# Notebook: a minibinder against a Bacillus cereus group minor capsid protein

The target is a minor capsid protein from the Bacillus cereus group; the sequence shown may be one domain of it.

Target: MIEVIDYLMNHIKTKLSSTIVYAPIKVDTLEIGTVSSPKKSIALRLIPSPSGAQYLEGELINRSFQLLTKSPNQKEALASCEAITKELRKLTKGQQPQINNELKITIFEVYVEPAFVEITEAKEYIYTAMFRAEILEN

Starting minibinder: DRELTQRLYMELDPYAVSLFNGFDPRDPAQRARLQARLDDAARRARELLRENPASPELRREIEAYIEWIRARI

Here is the predicted structure of the unmutated complex.
């Protein structure tokens, strides 16, 4: 499902300002900070699907994604998480994105709204949101 | 229930995040500390499931997430 992650990352970078997307969006991992060198980082990762249900209708695929935003500036991390979530909430409201010849995102929903995760030892604030996608595979 | 789902994931998610934000699997003290914190979080999550109406699907989902995190410590 790297194609879907790449699409989401590109959509976010294209639609939102560098103030909101204050760091390169990484796959799976955040950049590690230290007390003397705290880091700003954003990551998008694939997480376990809450259901393993198979669809008898064939080609619908369920995937879950997690957004993580980290910054030593708490308001920056929160604002990024909220704005990215607001943008992704709209992803299928109009036209369902066709990612390639074989994959289309038919539903994309927020199931964990932006929320505080923790303060790291480097005094970096982490916020998260989680999304669930239905993907049609032709 | 979205609110219950969000509360459950927020009890567990800090430990999933720790696996990917500077956790050193070679350090036994870090592993032990993370395991103990996960045990506490799992206990609170299960308590929330007992005190609130939750579908069997949500219950299985949360237990699977706990095991997913634990397997990676």
């Amino acid at each position: 499902m790297i194609e879907v992650i790449d699409y989401l990352m590109n959509h976010i970078k294209t639609k939102l300002s560098s103030t909101i997307v204050y760091a390169p969006i990484k796959v799976d991992t955040l950049e590690i900070g230290t007390v003397s060198s705290p880091k700003k980082s954003i990551a998008l990762r694939l997480i376990p699907s809450p259901s393993g249900a198979q669809y008898l209708e064939g080609e619908l695929i369920n995937r879950s994604f997690q957004l993580l935003t980290k910054s030593p500036n708490q308001k920056e991390a929160l604002a990024s998480c909220e704005a990215i979530t607001k943008e992704l909430r709209k992803l299928t409201k109009g036209q369902q994105p066709q990612i390639n010849n074989e994959l289309k995102i038919t539903i994309f929903e927020v199931y964990v709204e932006p929320a505080f995760v923790e303060i790291t030892e480097a005094k970096e604030y982490i916020y998260t949101a989680m999304f669930r996608a239905e993907i049609l595979e032709n | 229930d979205r609110e219950l789902t969000q509360r459950l994931y927020m009890e567990l998610d800090p430990y999933a995040v720790s696996l990917f934000n500077g956790f050193d699997p070679r350090d036994p003290a870090q592993r032990a500390r993370l395991q103990a914190r996960l045990d506490d979080a799992a206990r609170r999550a299960r308590e929330l499931l007992r005190e609130n109406p939750a579908s069997p699907e949500l219950r299985r989902e949360i237990e699977a997430y706990i095991e997913w995190i634990r397997a990676r410590i």

All structures and binding changes below are computed by a predictive model; none has been measured in the lab.

1. Phe20 to Gln, in helix 1. The reference here is the starting design, and the mutant ranks about level with it, so the edit is not kept. The model settles on no confident placement for the binder with either side chain. Exchanging a large aromatic for a polar amide therefore cannot be traced to any contact, and the result says little about what this position needs.

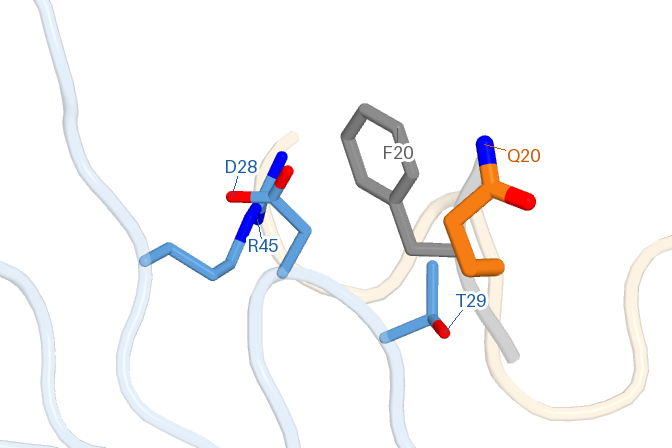
Close-up of Phe20 to Gln, with the old side chain in gray, the new one in orange and target residues Asp28, Thr29 and Arg45 in blue. Each close-up shows one of several predicted models, with close polar atoms joined by dashes; the discussion ignores those that don't recur across predictions.

2. Ala16 to Ser, in helix 1. The mutant ranks better than the reference and takes its place. Ala16 had no confidently placed contacts; Ser16 comes with a hydrogen bond to the target's Arg45, on a strand. A small hydroxyl can make a polar contact that alanine's methyl cannot, which probably contributes to the gain.

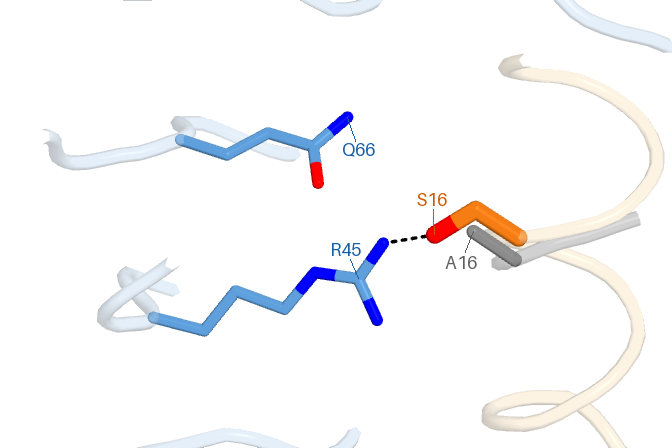
Close-up of Ala16 to Ser, with target residues Arg45 and Gln66.

3. Arg2 to Asp, near the start of helix 1. Predicted affinity decreases, and the reference stands. In the reference, Arg2 forms a salt bridge with the target's Glu113 and a hydrogen bond to the backbone of Val110, although it also lies near the like-charged Arg89. With Asp2 the confident placement is lost. Reversing the charge gives up the attraction to Glu113, a likely reason for the decline.

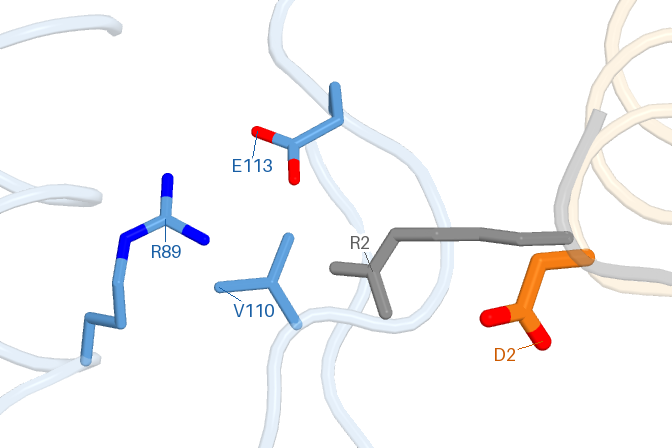
Close-up of Arg2 to Asp, with target residues Arg89, Val110 and Glu113.

4. Asp13 to Asn, in helix 1. The modelled interface improves by a large margin, and this mutant becomes the reference. Both side chains hydrogen-bond to the target's Gln66, so that contact does not separate them. Elsewhere, the binder's Tyr65 now packs against Met130, while Arg2 loses its salt bridge with Glu113 and Thr5 leaves Tyr111. One plausible reason for the gain is that asparagine keeps the polar contact without placing a negative charge among mostly uncharged target side chains.

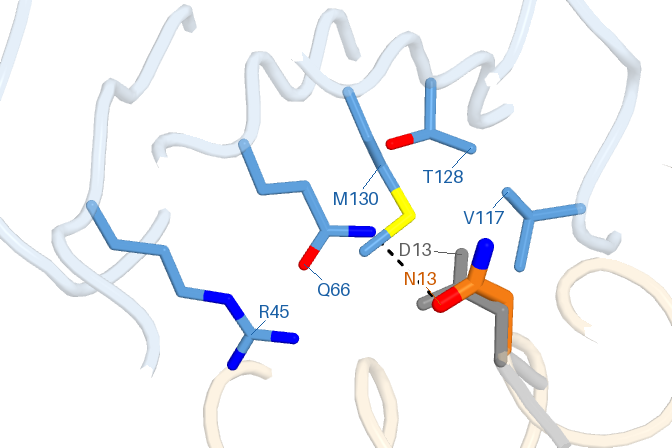
Close-up of Asp13 to Asn, with target residues Arg45, Gln66, Val117, Thr128 and Met130.

5. Gly22 to Lys, in the loop after helix 1. The mutant is expected to be a far weaker binder, and the edit is dropped. Gly22 only grazes the target's Ile32, whereas Lys22 packs against Glu118 and forms a salt bridge with it. Ser18 also gains a hydrogen bond to Glu118, and Trp68 packs against Arg45. These contacts all look favorable, so they do not explain the large loss.

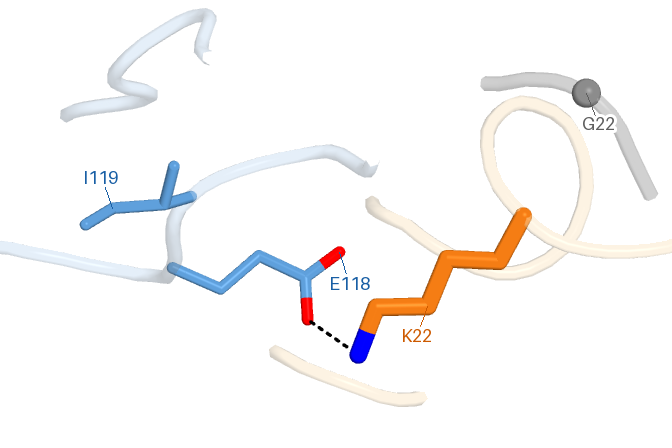
Close-up of Gly22 to Lys, the old binder laid onto the new pose, with target residues Glu118 and Ile119.

6. Val17 to Arg, in helix 1, together with Ala64 to Val, in helix 3. The pair is predicted to be very harmful, and the reference is unchanged. Val17 packs against Val117 and Ile126 on the target's strands. Arg17 still touches both and adds a salt bridge with Glu118; Val64 just brushes Pro48, where Ala64 had no steady contact. Trp68 gains packing on Arg45, but Tyr65 loses Met130. Putting a charge beside nonpolar Val117 and Ile126 may cost more than the salt bridge returns, though the paired edits cannot be judged separately here.

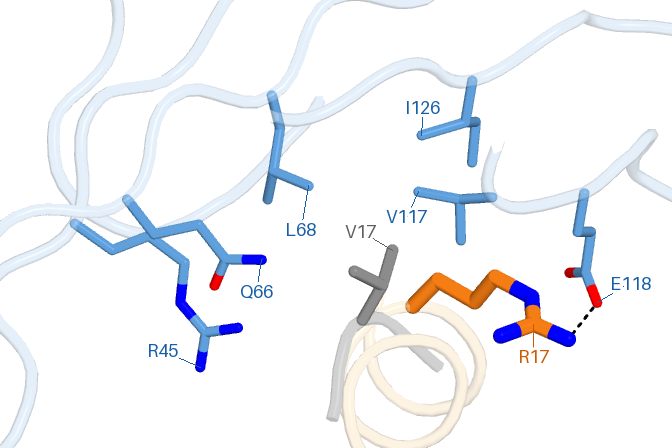
Close-up of Val17 to Arg, with target residues Arg45, Gln66, Leu68, Val117, Glu118 and Ile126.

7. Arg33 to Ala, in helix 2. The edit is predicted to be harmless but brings no gain, so the reference stays. Neither side chain has a steady contact with the target, which fits the level result. Arg2 regains its salt bridge with Glu113 and its uneasy closeness to Arg89, without a noticeable change in rank.

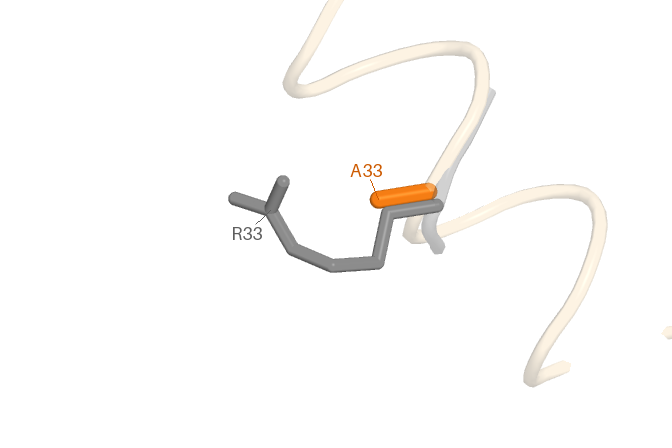
Close-up of Arg33 to Ala, with no target residue near enough to be drawn.

8. Phe23 to Tyr, in the loop after helix 1. Predicted affinity is essentially unchanged, and the reference is retained. Both aromatic side chains lack steady target contacts, so the added hydroxyl has no evident partner. Farther away, Arg2 gains a salt bridge with Glu113 while Tyr65 gives up its packing on Met130.

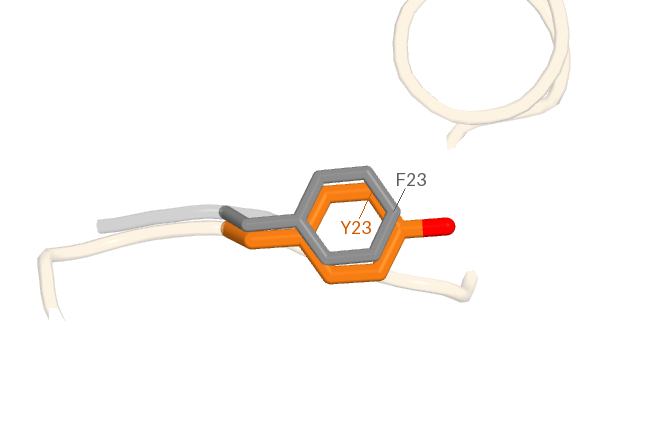
Close-up of Phe23 to Tyr, with no target residue near enough to be drawn.

9. Arg60 to Gln, in helix 3. The mutant ranks about the same, and the edit is not carried forward. Arg60 has no steady target contact, and Gln60 makes only a marginal one with Ser51. Losing a positive charge seems to matter little where that charge had no target partner.

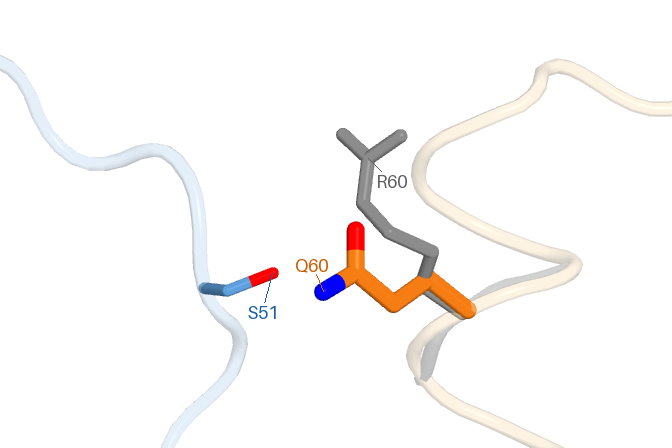
Close-up of Arg60 to Gln, with target residue Ser51.

10. Glu61 to Asp, in helix 3. The modelled interface neither improves nor deteriorates appreciably, and the reference stays. Either acid forms a salt bridge with the target's Arg132; Asp61 also packs against Pro50. Keeping the negative charge probably accounts for the tolerance. Arg2 again pairs with Glu113 and sits near Arg89.

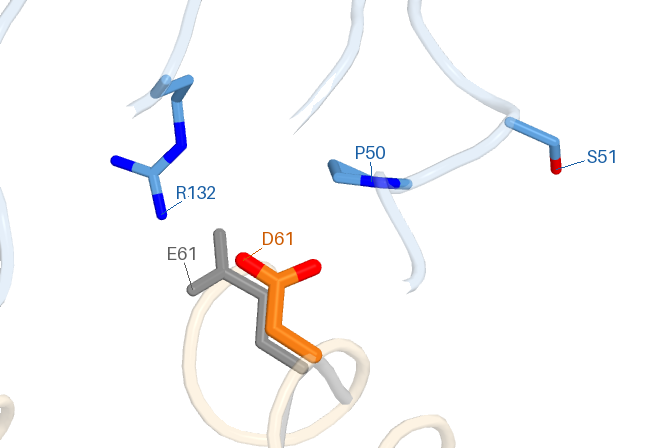
Close-up of Glu61 to Asp, with target residues Pro50, Ser51 and Arg132.

11. Ser16 to Pro, in helix 1, together with Glu61 to Asp, in helix 3. The double mutant ranks far worse than the reference and is set aside. Ser16 bonds to Arg45 through both its backbone and its side chain; Pro16 keeps only the backbone bond. Asp61 retains the salt bridge with Arg132 and packs against Pro50, as it does alone. Since that edit by itself was harmless, the proline is the likelier source of the loss, perhaps because it has no hydroxyl to offer Arg45.

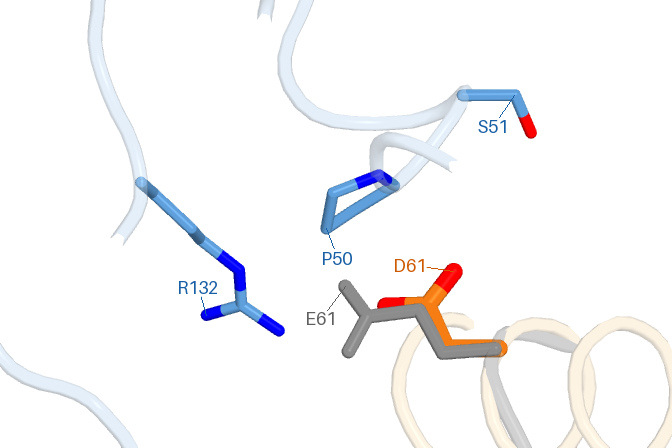
Close-up of Glu61 to Asp in the double mutant, with target residues Pro50, Ser51 and Arg132.

12. Asn13 to Phe, in helix 1. Predicted affinity decreases sharply, and the reference holds. Asn13's hydrogen bond to Gln66 disappears, and Phe13 instead packs against Gln66, Val112, Thr128 and Met130. The binder's Met10 loses its packing on Val112, Val117 and Thr128. New contacts arise from Arg2 to Glu109, and from Thr5 and Glu61 to Tyr111. The bulky ring may be displacing Met10 while failing to replace the amide's polar contact.

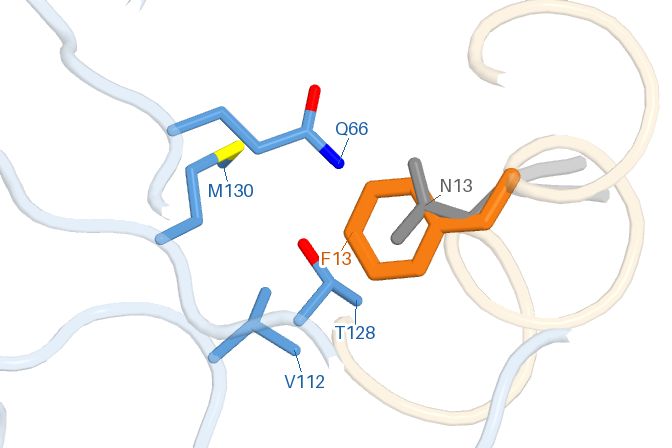
Close-up of Asn13 to Phe, with target residues Gln66, Val112, Thr128 and Met130.

13. Asn13 to Ser, in helix 1. This mutant is expected to be a much weaker binder, so Asn13 remains in the reference. Ser13 is polar too, but it has only slight contact with Gln66, Val117 and Met130, and the hydrogen bond to Gln66 is gone. Tyr65 also loses Met130. The shorter side chain probably cannot serve Gln66 as asparagine does.

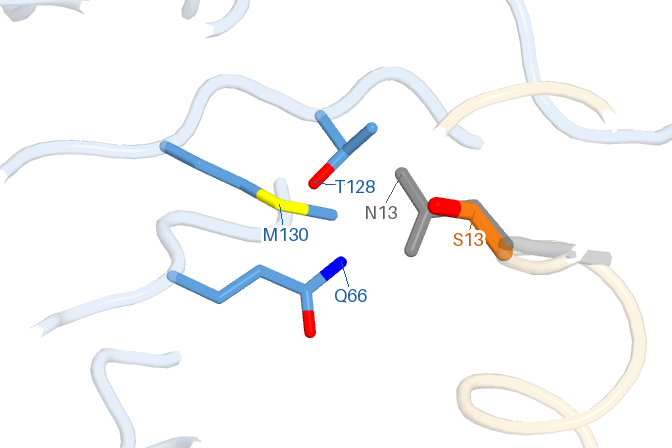
Close-up of Asn13 to Ser, with target residues Gln66, Thr128 and Met130.

14. Val17 to Glu, in helix 1. The modelled interface deteriorates greatly, and the edit is rejected. Glu17 forms a salt bridge with Arg45 and packs against Leu68 and Val117, but Val17's contact with Ile126 is lost. Met10 also leaves Val112 and Val117, while Thr5 gains Tyr111. As a likely reason, a charged side chain is poorly suited to these nonpolar neighbors, even with a salt bridge available.

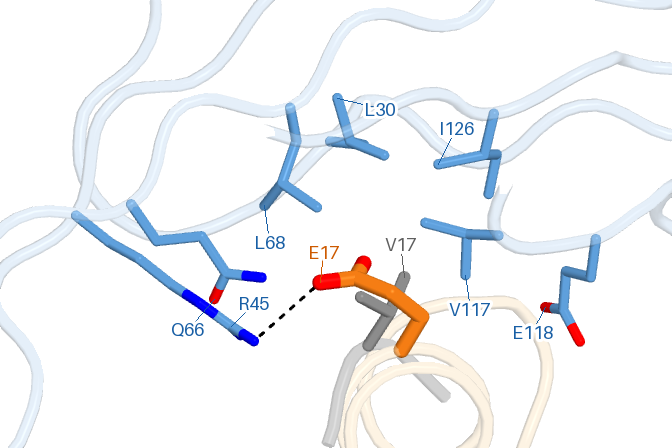
Close-up of Val17 to Glu, with target residues Leu30, Arg45, Gln66, Leu68, Val117, Glu118 and Ile126.

15. Asn21 to Ala, in the loop after helix 1. The mutant ranks worse, and the reference is kept. Asn21 packs against the target's Leu30 and hydrogen-bonds to Lys70; Ala21 has just a faint contact with Ile32. Trp68 picks up packing on Arg45, which does not rescue the rank. Loss of the polar contact with Lys70 is a possible cause.

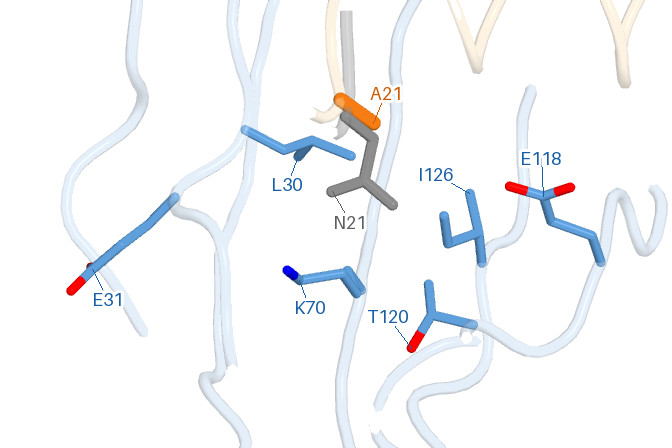
Close-up of Asn21 to Ala, with target residues Leu30, Glu31, Lys70, Glu118, Thr120 and Ile126.

16. Gln6 to Lys, in helix 1. The edit is predicted to be strongly harmful, and the reference stands. Gln6 packs against Val112 and Glu113, and its side chain hydrogen-bonds to Glu113's backbone. Lys6 retains only a slight touch on Val112, and no salt bridge with Glu113 appears despite the opposite charges. Thr5 gains Tyr111 and Trp68 gains Arg45, while Tyr65 loses Met130. Losing the amide's hydrogen bond probably contributes.

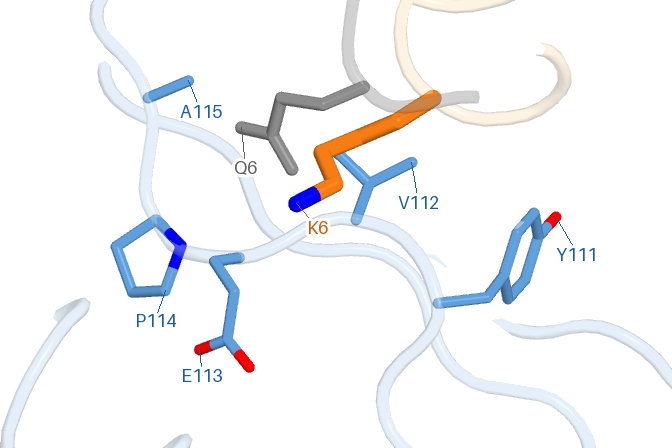
Close-up of Gln6 to Lys, with target residues Tyr111, Val112, Glu113, Pro114 and Ala115.

17. Ser16 to Thr, in helix 1. Predicted affinity falls by a large margin, and Ser16 stays. Thr16 keeps a side-chain hydrogen bond to Arg45, but the backbone bond to the same residue is lost. The extra methyl group may make the fit beside Arg45 too tight for both bonds.

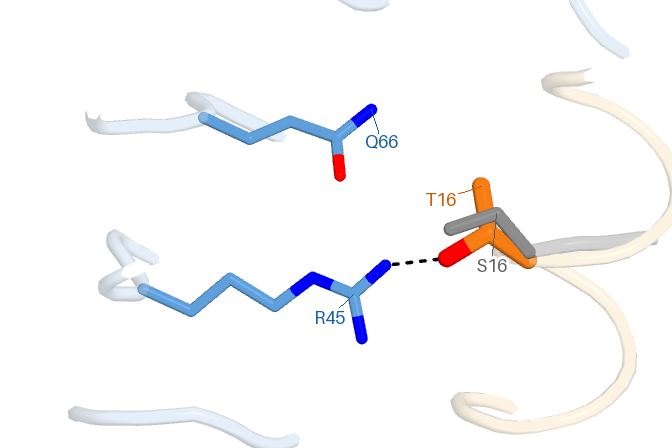
Close-up of Ser16 to Thr, with target residues Arg45 and Gln66.

18. Phe20 to Ala, at the end of helix 1, together with Asn21 to Gly, in the adjoining loop. The double mutant ranks better and becomes the reference. Phe20 packs against Thr29 and Arg45; Ala20 retains Arg45 and the backbone-to-backbone hydrogen bond with Leu30. Gly21 gives up Asn21's contacts with Leu30 and Lys70, leaving a slight touch on Ile32. Trp68 gains packing on Arg45, but that also occurs in mutants that rank worse. The contacts do not clearly explain the gain, nor show how the two edits share it.

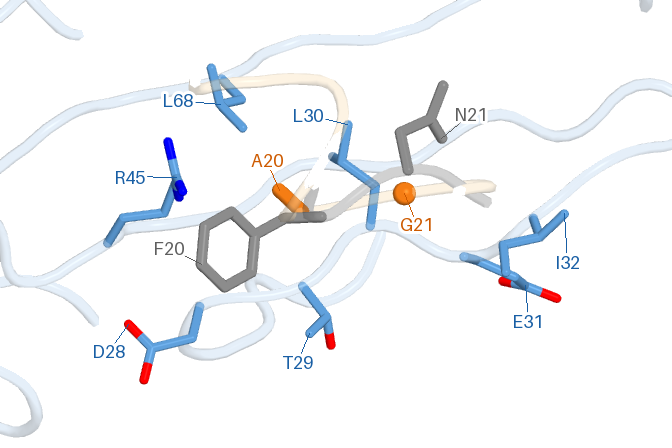
Close-up of Phe20 to Ala and Asn21 to Gly, with target residues Asp28, Thr29, Leu30, Glu31, Ile32, Arg45 and Leu68.

The best design overall is this last mutant, which carries Asn13, Ser16, Ala20 and Gly21. It ranks far better than the starting design, and its modelled placement is confident.

Final minibinder: DRELTQRLYMELNPYSVSLAGGFDPRDPAQRARLQARLDDAARRARELLRENPASPELRREIEAYIEWIRARI

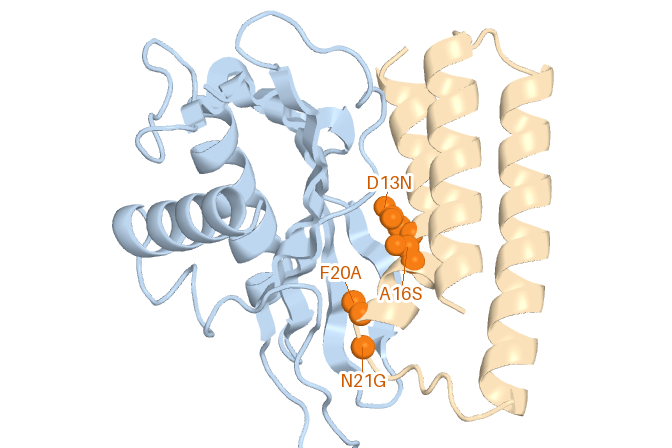
The whole final complex, with the target in pale blue, the binder in pale orange and the side chains that differ from the start as orange spheres.

What this target wants from a binder, as far as the predictions show, is a first helix that lies against its strands with nonpolar and uncharged polar side chains in the right places. Tyr9 and Met10 cover a largely nonpolar surface that includes Val112 and Met130 for the first, Val112, Ala115 and Val117 for the second; neither was varied, so their importance is inferred from contacts. Position 17 favors a nonpolar side chain such as valine. Glutamate there is predicted to be very harmful, and arginine fared as badly, though only alongside a second edit.

Polar positions call for a close match. Position 13 favors asparagine, uncharged and able to reach Gln66, over aspartate, serine or phenylalanine. Position 6 favors glutamine, which bonds to the backbone of Glu113, over lysine. Position 16 favors serine, which engages Arg45 through both side chain and backbone; alanine, threonine and, in a double mutant, proline all rank lower.

At the end of helix 1, alanine at 20 with glycine at 21 is favored as a pair, while alanine at 21 alone is not. Lysine at 22 is best avoided, even though it finds a salt bridge. On helix 3, an acid at 61 suits Arg132, and either length is tolerated; Tyr65 and Trp68 add aromatic packing around Pro48, but were not varied. The edits tried at 23, 33 and 60 make little difference. The broader lesson is that a new salt bridge or a new contact is not enough by itself: several mutants gain one and are still predicted to bind far more weakly.